# A helical minibinder against a response regulator receiver

The starting design is a 66-residue minibinder that lays its second and third helices against a response regulator receiver from Pseudodesulfovibrio.

Target sequence: MKILLVDDEVELVSAMAERLQLRGYDADWTDSGDDALVMARTCSYDLAVLDIRMPKISGLELKRRLFELCPSMKFIFLSGQGSESDFKEGCAGGVCYLIKPIRIEDLVARIEEDATHGGDQ

Starting binder sequence: SIDYRALARRLFAERGLTVSEKEINRTADDIRDLVEIIILAGNPPPSEEFLGKEMAHSMEELLAQQ

Modelled complex:
């Protein structure tokens, strides 16, 4: 499984990628939606972890473009803390929703949940 | 059902931004996809205030370019 992490906060996204790499995951990162699209052109990534709140292109727009390039790709969205403090995290249809701040253990659990449930699209 | 284009127009208007129909449609698609993800995760539909905050970064970047 190869993972792409996209978040405009360089220190955050590089640290998340490093923590995944230390756990044996094949993880790349970028701070730019445009770079993410270039990196994903060969459809080598099975999973994208996308921050929703990014400049220029939101994670939601980025997901739509990535899905068009790579229809088998699965997605985890990272949402910011908001006034809806009781929102549940969850996964459905190859898409997971997580709320910042993200513990690496929670991210790993969602990655493993995707791997266990297979290719249900 | 929800009129995401009308919602996107309100969010831009609240911020004093005049944008193209292309930007309206893009933002409406973003809002729709976000609402669907949140509902599929087992939540009630999010408030307009929440949606405004999640979309604010990209919307305010357009203001900075003006």
């Amino acid at each position: 499984m190869k993972i792409l992490l996209v978040d405009d906060e360089v220190e955050l996204v590089s640290a998340m990628a490093e923590r995944l790499q230390l756990r044996g995951y094949d993880a790349d990162w970028t701070d730019s939606g445009d770079d993410a699209l270039v990196m994903a052109r060969t459809c080598s990534y099975d999973l994208a972890v996308l921050d929703i709140r990014m400049p220029k292109i939101s994670g939601l727009e980025l997901k739509r473009r990535l899905f068009e390039l790579c229809p088998s790709m699965k997605f985890i969205f990272l949402s910011g803390q908001g006034s809806e403090s009781d929102f549940k995290e969850g996964c459905a249809g190859g898409v997971c929703y997580l709320i910042k701040p993200i513990r690496i253990e929670d991210l790993v659990a969602r990655i493993e949940e995707d791997a266990t449930h297979g290719g249900d699209q | 059902s929800i009129d995401y284009r009308a919602l996107a127009r309100r969010l831009f208007a609240e911020r004093g931004l005049t944008v193209s129909e292309k930007e309206i449609n893009r933002t409406a698609d973003d809002i729709r996809d976000l609402v669907e993800i949140i509902i599929l995760a087992g939540n009630p539909p999010p408030s307009e205030e929440f949606l405004g905050k999640e979309m604010a970064h990209s919307m305010e970047e357009l203001l900075a370019q003006q």

All structures and binding changes described here are computed, and none has been confirmed by measurement.

On binder helix 2, Leu34, Ile37, Ile38, Leu40 and Ala41 cover a largely nonpolar target patch that includes Leu60, Phe77, Phe87, Ala92, Val95 and Tyr97. Nearby, binder Asp30 and Asp33 form salt bridges with target Arg64. The binder's following loop rests on target Phe87, and helix 3 runs along the target loop carrying Arg53, Met54 and Pro55.

## H57F and S58M

The H57F and S58M change is predicted to help binding. On helix 3, Phe57 keeps the histidine's contacts with target Arg53, Met54 and Pro55. Ser58 only grazes target Met54, whereas the longer methionine reaches target Ile57 and Ser58. Added nonpolar packing may explain the gain, though neither edit is tested alone. This variant becomes the current lead.

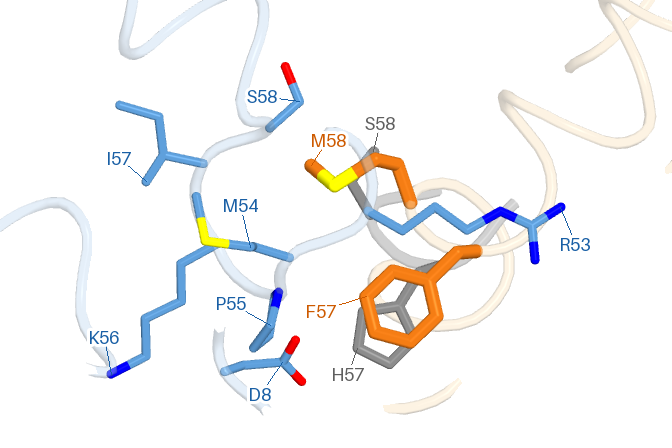
H57F and S58M, with old side chains gray, new ones orange, and target residues including Arg53 through Ser58 blue. Throughout, dashed lines are the polar contacts of just the one model drawn; a bond that most other predictions lack is treated as absent in the text.

## A41M and N43A

With A41M and N43A in place, the binder is expected to bind far worse. Binder Ala41 sits against target Gly90 and Tyr97, while Asn43 touches target Phe87 and hydrogen-bonds to the Lys88 backbone. The variant cannot be placed reliably. Methionine may crowd a tight site, and alanine cannot make a side-chain hydrogen bond.

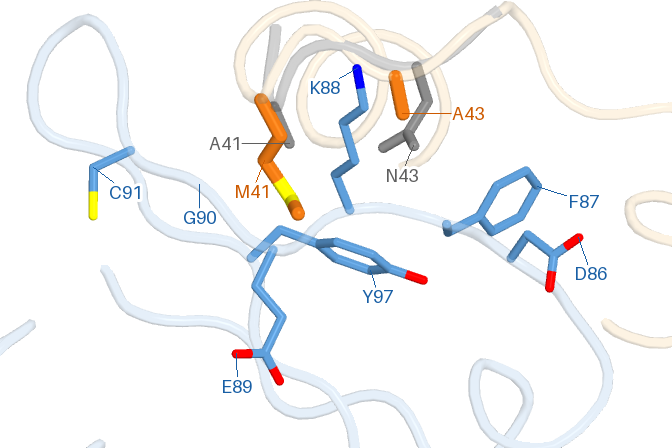
A41M and N43A overlaid on the earlier pose, near target Phe87, Lys88, Gly90 and Tyr97.

## N43T and F50H

For N43T with F50H, the computed verdict is strongly destabilizing for binding. In the current lead, Asn43 holds the target's Lys88 backbone and Phe50 lies against target Gln81 and Phe87. No dependable pose emerges, but threonine may fall short of that backbone, and polar histidine may suit the aromatic neighbor less well.

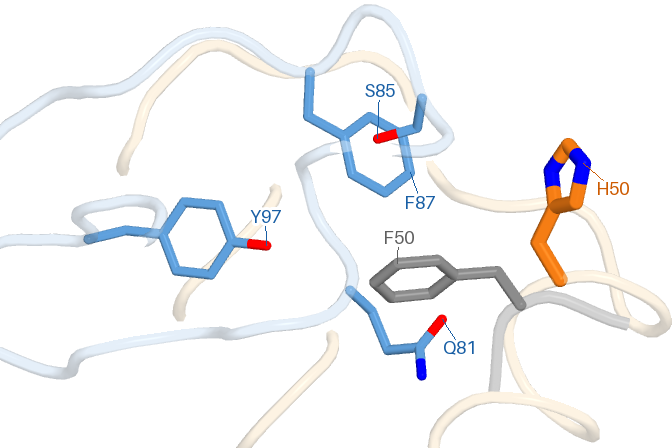
F50H overlaid on the earlier pose, near target Gln81 and Phe87.

## I38F, K53A and F57K

Carrying I38F, K53A and F57K, the binder is predicted to be much weaker than the current lead. There, Ile38 meets target Phe87 and Tyr97, Lys53 pairs with target Glu84, and Phe57 covers target Arg53. The new geometry is uncertain. Alanine cannot keep the salt bridge, and Lys57 could repel the target arginine.

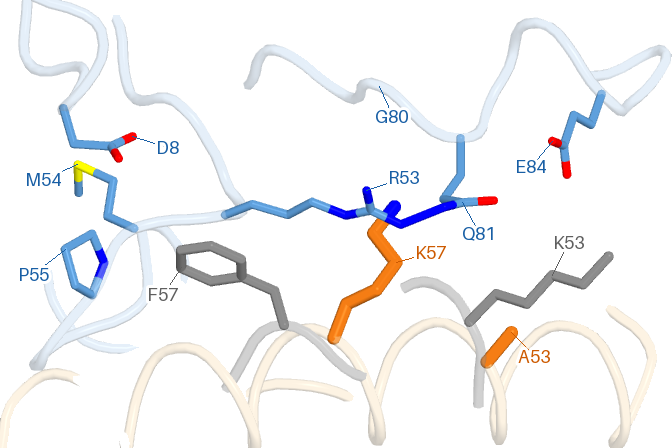
F57K and K53A overlaid on the earlier pose, near target Arg53, Pro55 and Glu84.

## I38V and P46D

The modelled outcome of I38V and P46D is a large loss of binding. Binder Ile38 and Pro46 both press on target Phe87. The variant has no trustworthy pose, but a shorter side chain and a new charge would plausibly cover that ring poorly.

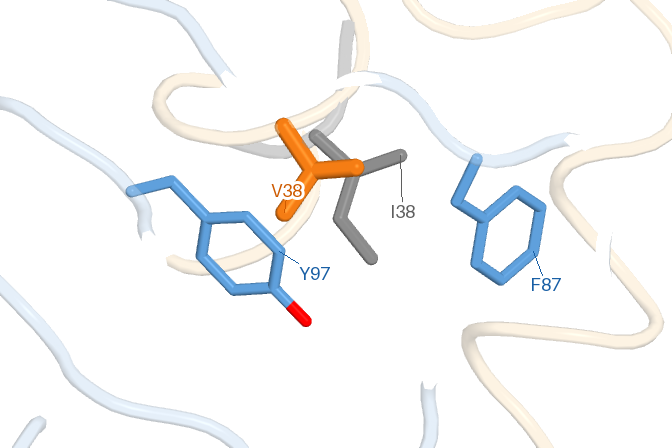
I38V beside target Phe87 and Tyr97.

## D30F and F57W

Against the target, the D30F and F57W form is predicted to perform far worse than the current lead. Phenylalanine cannot reproduce binder Asp30's hydrogen bond to target Ser58 or its salt bridge to Arg64. Tryptophan may also be too bulky against target Arg53 through Pro55, though the new contacts are unresolved.

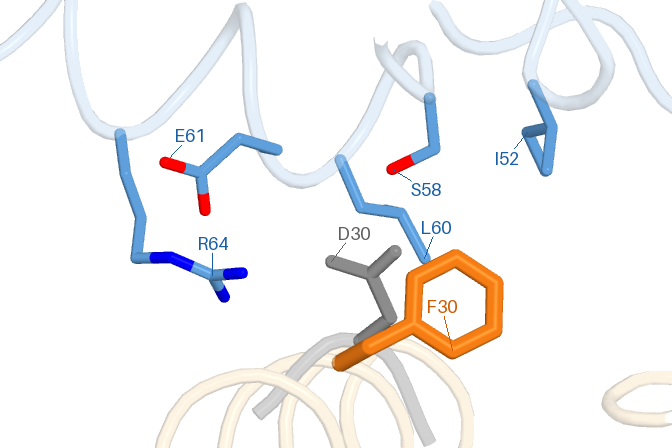
D30F among target Ser58, Leu60, Glu61 and Arg64.

## L34F and K53A

The L34F and K53A change is predicted to hurt binding severely. Binder Leu34 nestles against target Leu60, where a rigid ring may not fit, and Ala53 gives up the charge that pairs with target Glu84. Without a reliable pose, both explanations remain tentative.

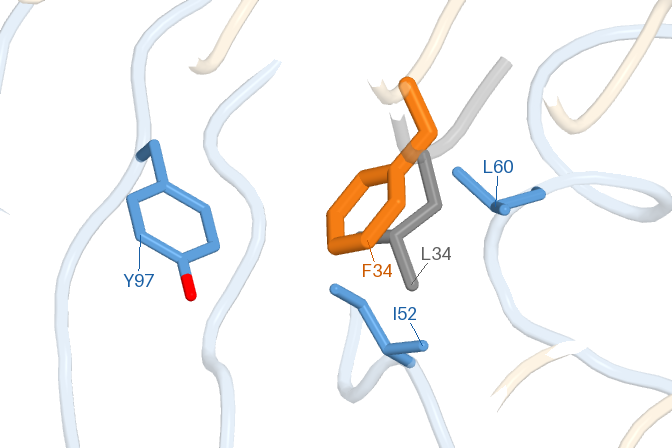
L34F near target Ile52, Leu60 and Tyr97.

## R10K, I38F and M58V

With R10K, I38F and M58V in place, the binder is expected to bind much less well. Binder position 10 has no stable target contact in either form. Phe38 still meets target Phe87 and Tyr97, but binder Ala41 loses that tyrosine as Leu34 and Glu54 pick it up. Val58 loses methionine's contacts with target Ile57 and Ser58. Either the rearrangement or the shorter reach could be responsible.

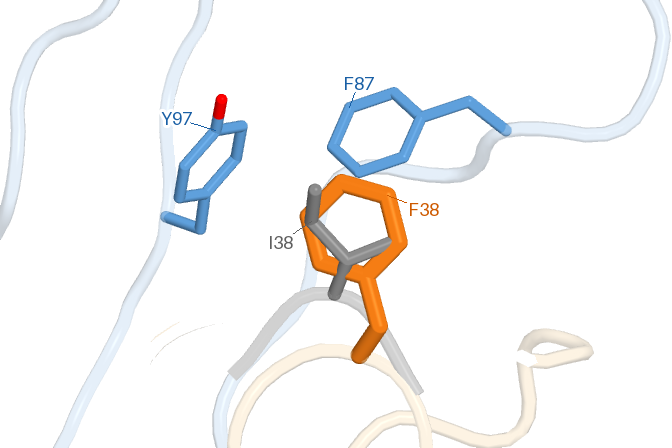
I38F beside target Phe87 and Tyr97.

## N43R and F57Y

N43R with F57Y is computed to be strongly destabilizing for binding. The variant's placement is unclear. Arginine may be too long to copy binder Asn43's bond to the target's Lys88 backbone, while tyrosine adds a hydroxyl that may be hard to accommodate against target Arg53 through Pro55.

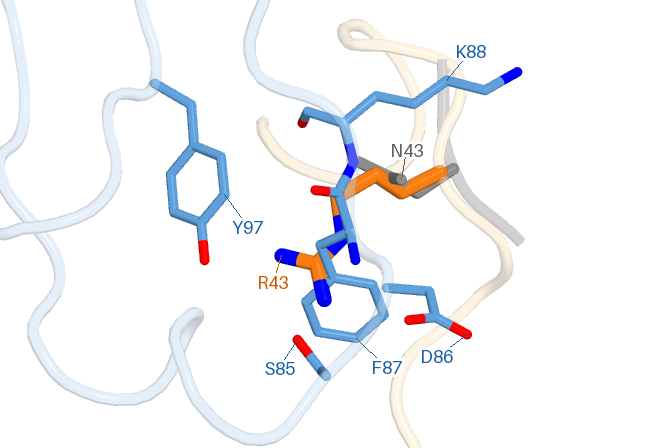
N43R overlaid on the earlier pose, near target Phe87 and Lys88.

## I38P and K53E

Carrying I38P and K53E, the binder is modelled as far weaker than the current lead. No convincing complex is found. Proline probably distorts helix 2 where Ile38 meets target Phe87 and Tyr97, and Glu53 reverses the charge that pairs with target Glu84.

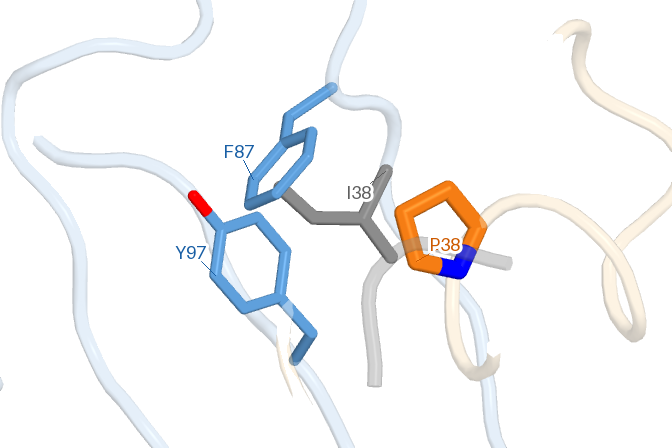
I38P beside target Phe87 and Tyr97.

## L40M and P46E

The predicted outcome of L40M and P46E is a steep loss of binding. In the current lead, Leu40 touches target Ala92 and Pro46 touches target Phe87. The new contacts cannot be assigned, but glutamate may loosen the binder loop while bringing charge to a nonpolar surface.

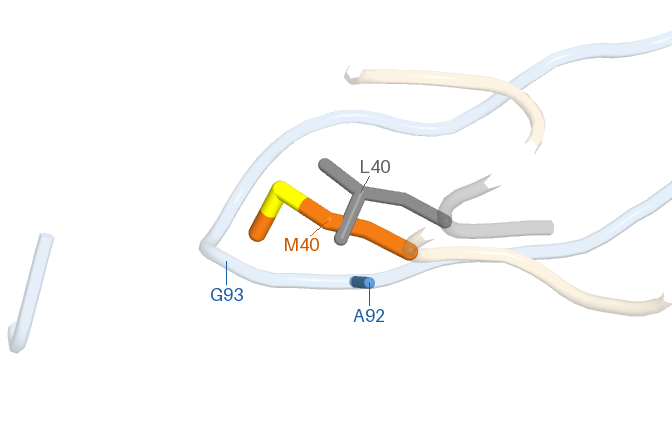
L40M beside target Ala92 and Gly93.

## D29E and D30Q

The D29E and D30Q form is expected to perform much worse against the target than the current lead. Binder Asp29 hydrogen-bonds to target Arg64 through its backbone, whereas Asp30 engages that arginine through its charge. The pose is uncertain, but losing this salt bridge to neutral glutamine is a plausible cost.

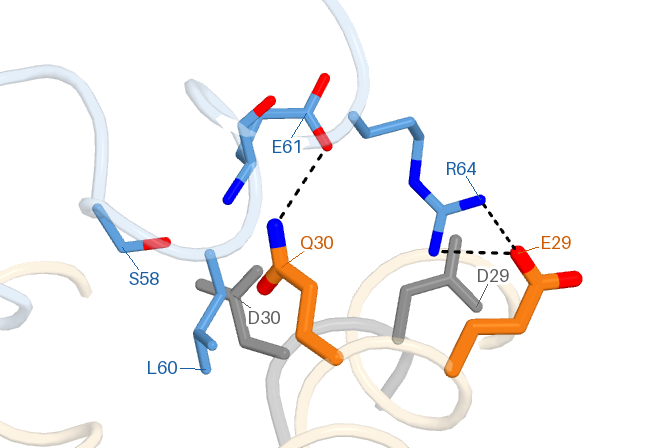
D30Q and D29E near target Ser58, Leu60, Glu61 and Arg64.

## D29L and L63K

The D29L and L63K change is predicted to help binding. Leu29 keeps the backbone hydrogen bond to target Arg64 and now also lies against that residue, whose long side chain offers nonpolar surface. Binder position 63 makes no lasting target contact before or after. The new packing is a reasonable explanation, although the edits are not separated. Both carry forward into the current lead.

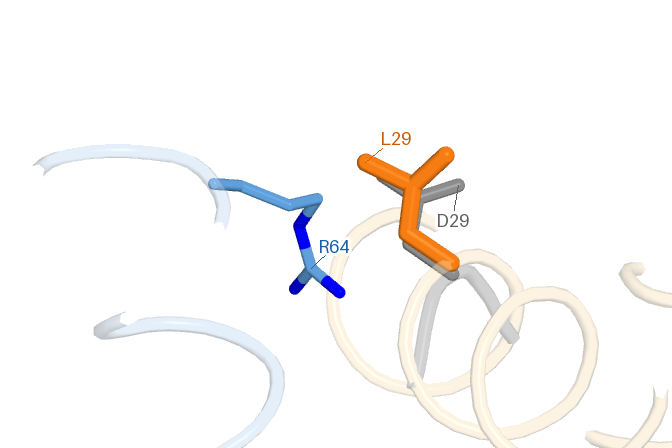
D29L beside target Arg64.

## I2M, K53E and E61D

With I2M, K53E and E61D in place, the binder is expected to bind better. In the current lead, Lys53 now only brushes target Arg53, and its replacement, Glu53, hydrogen-bonds to target Ser83. Asp61 retains glutamate's contacts with target Pro55 and the Lys56 backbone, and binder position 2 stays off the interface.

The new hydrogen bond may contribute, and the result suggests that proline was the main liability when K53E accompanied I38P. All three edits join the current lead.

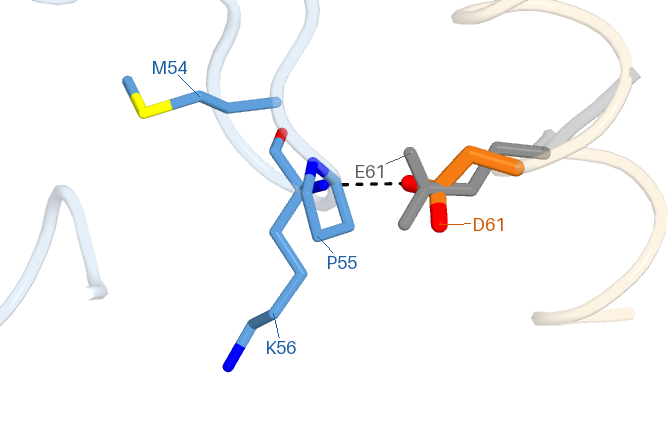
E61D near target Met54, Pro55 and Lys56.

## R15Y, K22E and A56P

For R15Y, K22E and A56P, the computed verdict is strongly destabilizing for binding. None of these binder positions steadily contacts the target in either form, yet binder Asp61 loses its packing against target Pro55. Proline within helix 3 may disturb the interface indirectly.

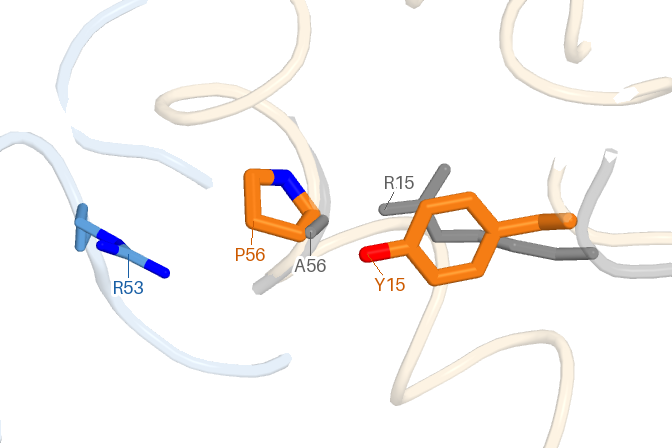
A56P and R15Y, shown with target Arg53.

## L34I and F50H

Carrying L34I and F50H, the binder is predicted to be much weaker than the current lead. Leu34's packing against target Leu60 gives way to glancing contacts with target Ile52 and Leu60. His50 keeps phenylalanine's contact with target Phe87 but loses Glu84. Altered branching and a smaller, more polar ring may both loosen the fit.

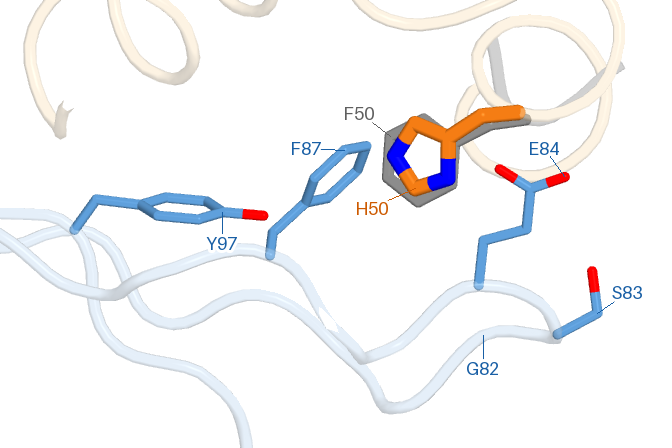
F50H near target Glu84, Phe87 and Tyr97.

## What this target wants from a binder

The best design carries I2M, D29L, K53E, H57F, S58M, E61D and L63K. It is predicted to bind far better than the start, with a confidently modelled interface.

Final binder sequence: SMDYRALARRLFAERGLTVSEKEINRTALDIRDLVEIIILAGNPPPSEEFLGEEMAFMMEDLKAQQ

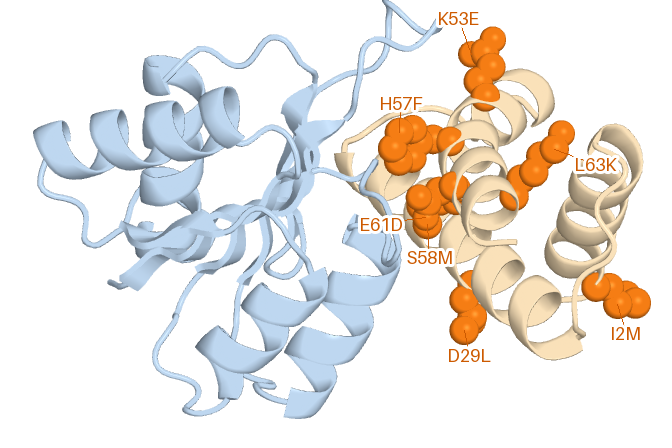
The final complex, with the target pale blue, the binder pale orange and the changed side chains as orange spheres.

The predictions favor a closely fitted nonpolar face on binder helix 2: Leu34 against target Leu60, Ile37 and Ile38 on the target's aromatic patch, Leu40 at target Ala92, and small Ala41 beside target Gly90. Binder Asn43, Pro46 and Phe50 surround target Phe87, with the asparagine also bonding to the target backbone. Around target Arg64, the favored binder combines acidic Asp30 and Asp33 with nonpolar Leu29.

On helix 3, the predictions favor Phe57 together with a long, nonpolar Met58 along the target's Arg53 to Ser58 loop. Acidic binder residues supply the polar contacts: Glu53 to target Ser83, Glu54 to target Arg53, and Asp61 to the target's Lys56 backbone.

They disfavor variants that remove the charge at binder position 30, reshape 34, 38 or 41, replace Asn43, put an acid at 46 or histidine at 50, or introduce proline into an interface helix. Because every variant combines edits, each of these position-level preferences remains an inference.